Thymidylate kinase is a bacterial enzyme that phosphorylates thymidine monophosphate, supplying a precursor for DNA synthesis. The site considered here was almost entirely helical. One stretch of the target, from Glu66 to Lys81, presented Leu69, Leu70, Leu71, Phe73 and Ala74, while another contributed Tyr117, Met120, Leu121, Lys123, Trp124 and Ile125.

Target sequence: MMQGKFISIEGTEGAGKSTALQFIKQYLTKNNIDVVWTREPGGTELAEEIRRLVLHPMSFEEIEPETELLLMFAARAQHMKKYILPALNSGKWVATDRFIDASYAYQGGGRGIAMDYITMLDKWIVGSTYPQLTLLLDIAPHQGFERAEKRGTDKDRIEQEKMDFFVRVRDVYLERAKQDPERIKVIDASVPLFAVENQIRDVLDEFIKRR

Starting binder sequence: SEDDSPEARRRRRAIRRALRRKAEAMRAEGREAPTPEEIERLVDLFMRGFGKMPEELFQRLLRAFS

Modelled complex:
Amino acid sequence: MMQGKFISIEGTEGAGKSTALQFIKQYLTKNNIDVVWTREPGGTELAEEIRRLVLHPMSFEEIEPETELLLMFAARAQHMKKYILPALNSGKWVATDRFIDASYAYQGGGRGIAMDYITMLDKWIVGSTYPQLTLLLDIAPHQGFERAEKRGTDKDRIEQEKMDFFVRVRDVYLERAKQDPERIKVIDASVPLFAVENQIRDVLDEFIKRR
Amino acid sequence: SEDDSPEARRRRRAIRRALRRKAEAMRAEGREAPTPEEIERLVDLFMRGFGKMPEELFQRLLRAFS
């Protein structure tokens, strides 16, 4: 039985990832492709518990960068072994909301962890089980915050520090796309939705053709 | 210091054993495994990230990497 295809979707806050995920789901269904949809951190009972620990916005205790990195990779190890690989080996496609590139971008670029630690964990945990296609929704951080603010969330002085964080995150995503342009396809998320969808469609059409 | 405590040394040994077992399994599967130098750097990373957690949580997290 042929292994299924593995896709990841990446992007920062305000890039429209939720809307893009819905379009991708509809388009792959239209093309009769059986896809398992998942997310990181998450996808198993243990990985969802880890998600709660790392993403809780009002934590009384700040998580150290090294702890955050290891929790992300622990969740990923569980997710791959218990969910992603079994689905791929059954011939189903897997599409995940974030994967390995997010660790380089957020823990590396954003948190400042030396990239060689991330590379060592990558080799160990992910190895050769990389997505064959990664859709990177790219938007400048300023524009992304404007989109996020329209959802009715008040923000204080911390937003400038978040801006610098997301600049570093974006820079790493784009550098990775430059180093691996065959796998990572950059989608300009600054344009109207129909133009975002057209870009995604073109990339997916080519990927489906080459399967 | 805390880095040299009996508990810290025990946890370093537990991490190192887990990483070595995984490396051997990876090699048996034909995969590129961490080198001994990389294993020691990973032990240091695990100690910085998990090494001060309560014992039950430490063991649960370590198992996730197995």

The binder was a 66-residue minibinder that met this surface with three helices and a loop. Its first helix lay against the target's Trp124, its second ran across Met120, Leu121 and Leu70 toward Glu66, and its third covered Leu71, Phe73 and Ala74. All structures and outcomes were computed, with each effect based on a score for the predicted interface and none confirmed by experiment. Every variant was made from, and compared with, the best sequence up to that point, called the working design.

## Variant 1: Leu45→His

The replacement Leu45→His caused a large predicted loss. Leu45, in the binder's second helix, had nestled among the target's Glu66, Leu69, Leu70, Tyr117 and Leu121. With histidine there, the binder could not be placed reliably. A polar ring was probably a poor match for a pocket lined so heavily with leucines.

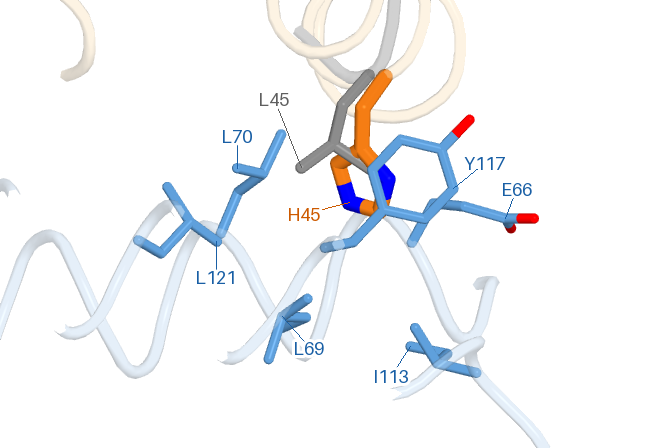
Leu45→His near the target's Leu69, Leu70, Tyr117 and Leu121, with the old side chain gray, the new one orange and target residues blue. Only one of the repeated predictions is pictured each time, with dashes for its possible hydrogen bonds; some don't hold up in repeat predictions, and the text doesn't count them.

## Variant 2: Lys22→Ala + Phe50→Pro

Lys22→Ala + Phe50→Pro was far inferior by the score. Lys22, in the first helix, had rested against the target's Trp124, and Phe50, in the second, had covered Leu70 and Leu71. The variant's modelled position was too uncertain to yield contacts. Alanine has little reach, and proline can distort a helix, so either replacement might have been responsible.

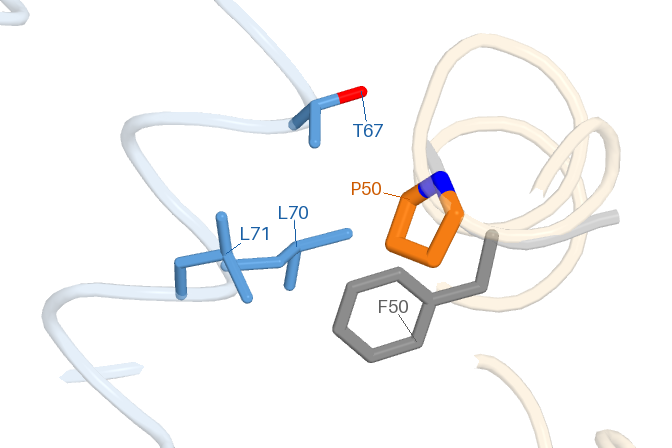
Phe50→Pro beside the target's Thr67, Leu70 and Leu71.

## Variant 3: Arg41→Gln

Arg41→Gln left the score essentially unchanged. In the second helix, the arginine had formed a salt bridge with the target's Asp116, whereas the neutral glutamine leaned against Met120. Either the ion pair contributed little, as is common for pairs exposed to water, or the new contact made up for it. The working design kept its arginine.

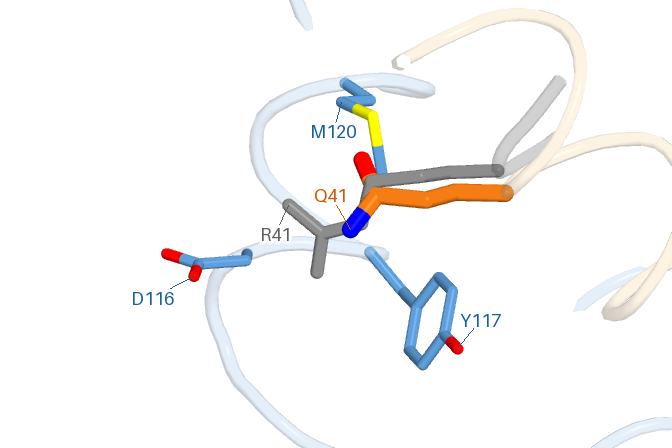
Arg41→Gln near the target's Asp116, Tyr117 and Met120.

## Variant 4: Pro34→Phe

With Pro34→Phe came a large predicted gain. Pro34, in the loop between the first two helices, had made no consistent contact, but phenylalanine reached the target's Met120, Lys123 and Trp124. Nearby, the binder's Glu32 exchanged its salt bridge to Lys123 for a hydrogen bond made through its own backbone.

Methionine, tryptophan and the hydrocarbon stem of lysine all make good partners for an aromatic ring. The likely benefit was that an idle loop position now shielded nonpolar surface from water. This variant became the working design.

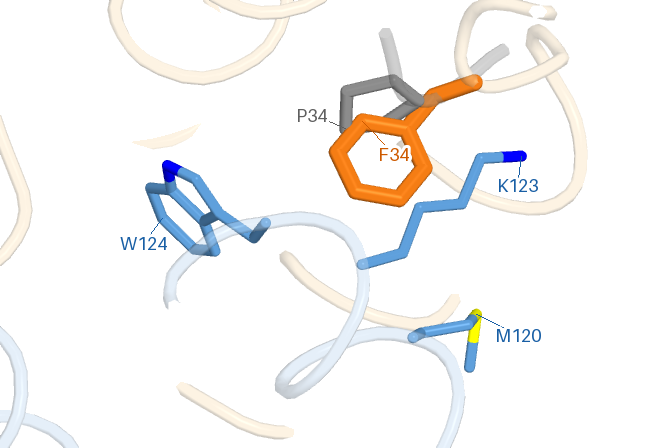
Pro34→Phe alongside the target's Met120, Lys123 and Trp124.

## Variant 5: Phe34→Asp + Arg41→Tyr

The combination Phe34→Asp + Arg41→Tyr produced a large predicted loss. Aspartate formed a salt bridge with the target's Lys123 but gave up the ring's contacts with Met120 and Trp124. Tyr41 lay against Tyr117 and Met120, as the arginine by then also did, but lacked the bridge to Asp116.

Elsewhere in the binder, Met26 gained contact with Trp124, and Glu32 lost its backbone hydrogen bond. A new ion pair was probably poor compensation for uncovering the nonpolar patch, although the tyrosine may have shared in the loss.

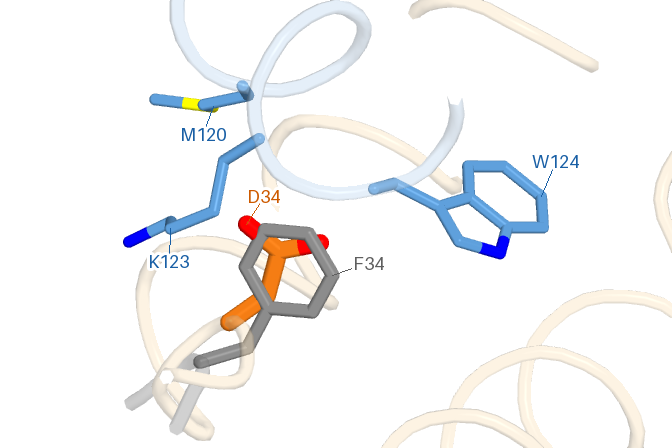
Phe34→Asp near the target's Met120, Lys123 and Trp124.

## Variant 6: Phe34→Tyr

By the score, Phe34→Tyr was inferior to the working design. Tyrosine still touched the target's Met120 and formed a hydrogen bond to its backbone, but no longer lay against Lys123 or Trp124. Accommodating the extra hydroxyl may have drawn the ring away from those residues. Broad nonpolar coverage thus seemed to matter more here than one additional hydrogen bond.

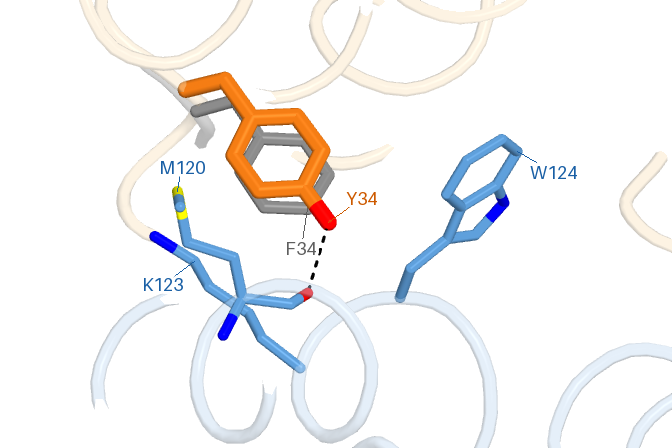
Phe34→Tyr shown with the target's Met120, Lys123 and Trp124.

## Variant 7: Gly49→Leu + Ala64→Met

A large predicted loss followed Gly49→Leu + Ala64→Met. The backbone of Gly49, in the second helix, had been hydrogen-bonded to the target's Thr67, and Ala64, in the third, had sat against Ala74. No dependable arrangement of the complex emerged. Both small residues marked places of close approach, where a bulkier side chain could force the proteins apart, but their effects were not separated.

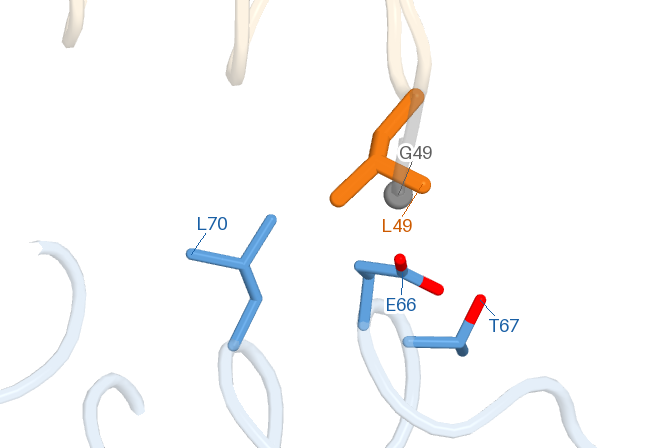
Gly49→Leu beside the target's Glu66, Thr67 and Leu70.

## Variant 8: Leu45→Ser

Leu45→Ser scored far below the working design. Serine formed hydrogen bonds with the target's Glu66 and Tyr117 and stayed in contact with the tyrosine, but could not reach Leu70 or Leu121. The binder's Phe46 also lost Leu70, and Gly49 lost its bond to Thr67, although Leu42 gained contact with Trp124. Together with the histidine result, this suggested that the pocket needed nonpolar filling for which hydrogen bonds could not substitute.

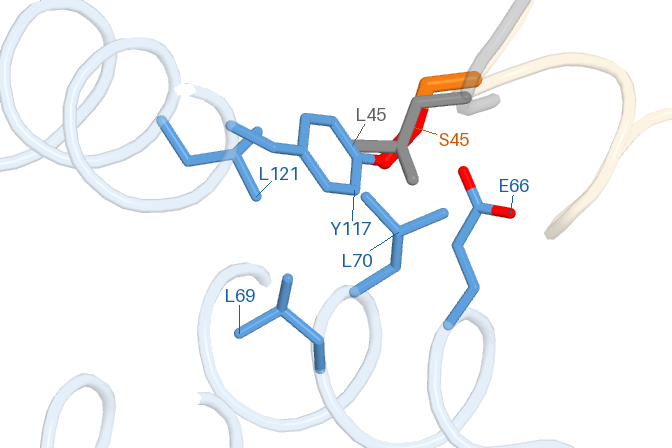
Leu45→Ser among the target's Glu66, Leu69, Leu70, Tyr117 and Leu121.

## Variant 9: Glu38→Lys + Arg48→Lys

Glu38→Lys + Arg48→Lys, both in the second helix, gave a predicted loss. Lys38 kept contact with the target's Met120, but put a positive charge close to Lys123, where glutamate had formed a salt bridge. Lys48 preserved the bridge to Glu66 but lacked the arginine's hydrogen bond to Tyr117.

The binder's Met26, Glu32 and Phe34 all lost their contacts with Lys123, consistent with repulsion displacing that side chain. The missing bond to Tyr117 could also have contributed.

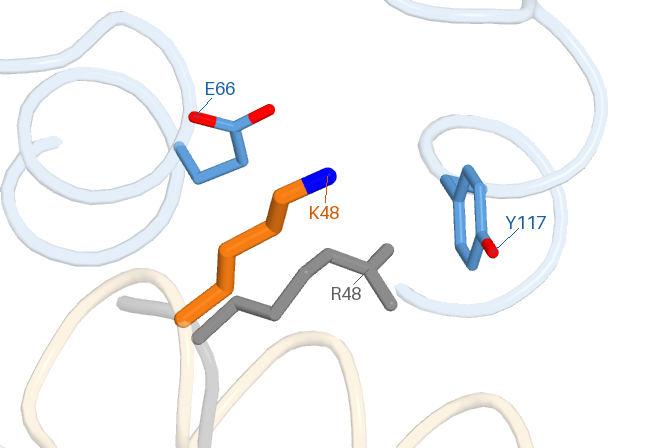
Arg48→Lys near the target's Glu66 and Tyr117.

## Variant 10: Lys22→Tyr + Leu42→Phe

For Lys22→Tyr + Leu42→Phe, the predicted loss was large. Tyr22 met the target's Trp124, as lysine had. Phe42, in the second helix, retained the leucine's contacts with Met120 and Leu121 and added Trp124. These contacts did not explain the result, though two more rings around the same tryptophan may have crowded it.

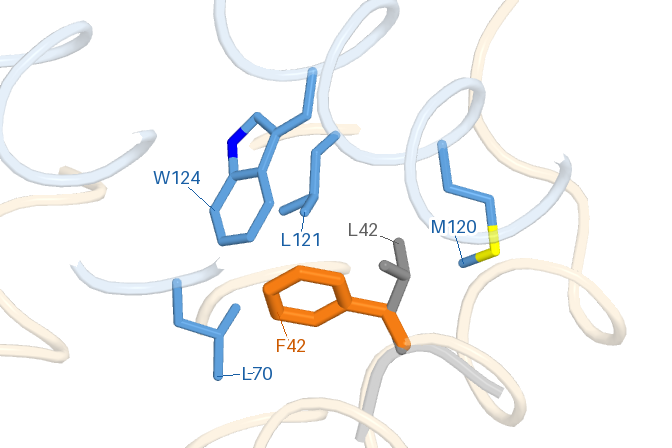
Leu42→Phe beside the target's Leu70, Met120, Leu121 and Trp124.

## Variant 11: Arg31→Lys

The loop replacement Arg31→Lys made no appreciable difference to the score. Arginine had donated a hydrogen bond to the backbone of the target's Lys123, while lysine only grazed Ser128. That bond therefore appeared dispensable, at least with the positive charge preserved. The replacement was not carried forward.

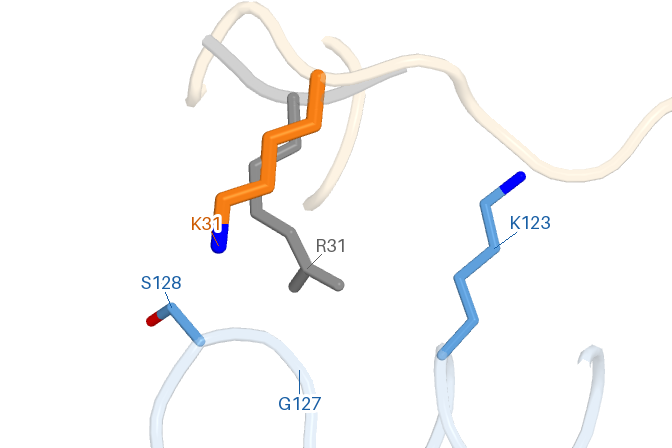
Arg31→Lys near the target's Lys123, Gly127 and Ser128.

## Variant 12: Arg31→Phe + Leu42→Val

Arg31→Phe + Leu42→Val proved far inferior by the score. Phe31 lost the bond to the target's Lys123 and found no lasting partner, and the binder's Glu32 lost its backbone bond as well. Val42 touched Met120 and Trp124 but no longer Leu121.

Since the arginine's bond had seemed dispensable, other causes were more plausible. Valine is shorter than leucine and less suited to a helix, while phenylalanine removed a charge from the loop. Neither replacement was tested alone.

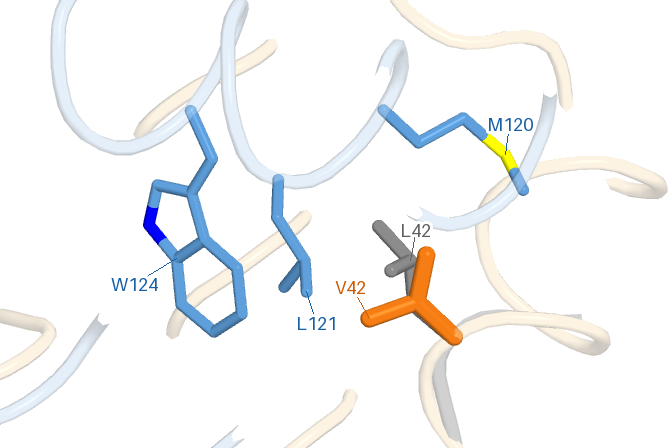
Leu42→Val near the target's Met120, Leu121 and Trp124.

## Variant 13: Arg41→Gln + Phe50→Leu

Arg41→Gln + Phe50→Leu brought a predicted gain. Gln41 kept contact with the target's Met120 while giving up Asp116 and Tyr117. Leu50 rested against Leu70 alone, where phenylalanine had also reached Leu71.

The shrinking set of contacts offered no clear explanation. Glutamine had been neutral earlier, hinting that leucine fitted better at position 50, but that test preceded the arrival of Phe34. Both replacements entered the working design.

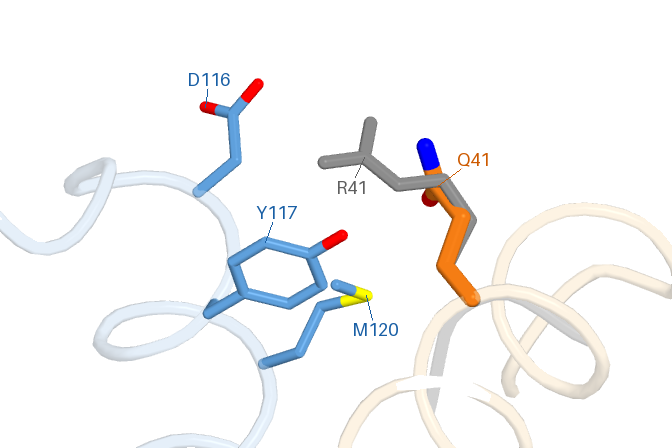
Arg41→Gln shown with the target's Asp116, Tyr117 and Met120.

## Variant 14: Leu19→Ala + Leu61→Ile

The variant Leu19→Ala + Leu61→Ile was superior by the score. Each position kept its partner: Ala19, in the first helix, touched the target's Trp124, and Ile61, in the third, touched Leu71.

Around them, the binder's Ala18 and Leu42 gained contact with Trp124, and Lys22 formed a hydrogen bond to its backbone. Meanwhile Glu32 lost its bond to Lys123, Leu42 left Leu121, and Phe65 left Leu70. The smaller residue at position 19 may have let the first helix settle closer to the tryptophan, though the gain could be credited only to the pair. Both were carried forward.

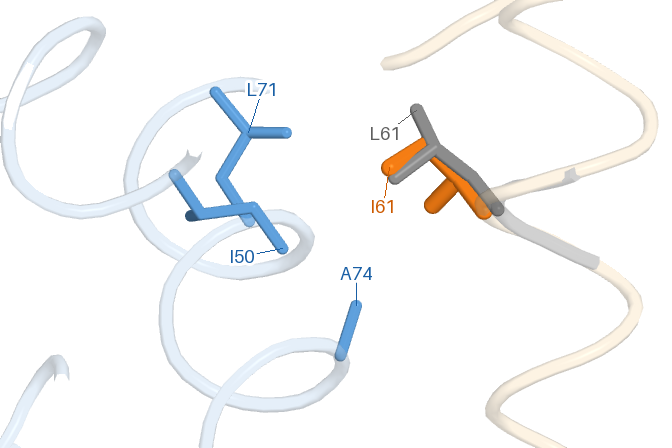
Leu61→Ile near the target's Ile50, Leu71 and Ala74.

## Variant 15: Leu45→Tyr + Leu50→Glu

Leu45→Tyr + Leu50→Glu resulted in a large predicted loss. Leu45 had filled the pocket bounded by the target's Leu69, Leu70, Tyr117 and Leu121, and Leu50 had also met Leu70. The prediction did not settle on a trustworthy binding position. Tyrosine may have been too large and polar for the pocket, and glutamate would have brought a charge against a nonpolar surface.

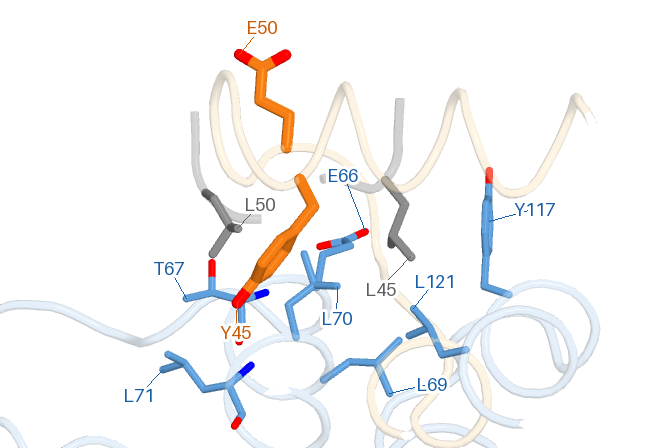
Leu45→Tyr + Leu50→Glu, laid onto the earlier design's pose, with the target's Glu66, Leu70, Tyr117 and Leu121.

## The resulting design

The best design overall was variant 14, which carried Leu19→Ala + Pro34→Phe + Arg41→Gln + Phe50→Leu + Leu61→Ile. It was far superior to the starting binder by the score, and its interface was predicted with confidence.

Final binder sequence: SEDDSPEARRRRRAIRRAARRKAEAMRAEGREAFTPEEIEQLVDLFMRGLGKMPEELFQRILRAFS

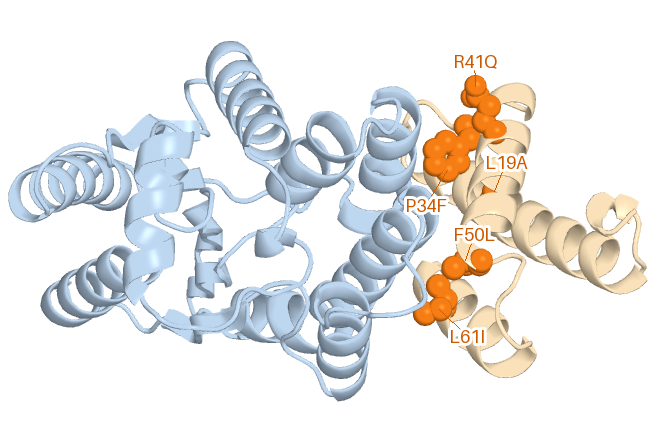
The final complex, with the target pale blue, the binder pale orange and side chains that differ from the start shown as orange spheres.

## What the target asked of a binder

The predictions favored close nonpolar coverage of two neighboring regions. Around the target's Leu70 and Leu121, the binder's Leu45 filled a pocket, supported by Phe46 and Leu50, and no alternative tried at position 45 matched it. Around the target's Met120 and Trp124, phenylalanine at binder position 34 gave the clearest single gain, with Ala18, Ala19, Lys22, Leu42 and Phe65 also surrounding the tryptophan.

Evidence from paired replacements was less direct, but favored leucine at binder position 42, small residues at 49 and 64, and Ile61 together with Ala19. It also supported keeping Arg48 opposite the target's Glu66 and Tyr117. Positions 31 and 41 tolerated lysine and glutamine, respectively.

The predictions argued most firmly against polar side chains at binder positions 34 and 45, even when these made new hydrogen bonds. More tentatively, they disfavored proline or a charge at 50, extra bulk at points of close approach, and a positive charge at 38 facing the target's Lys123.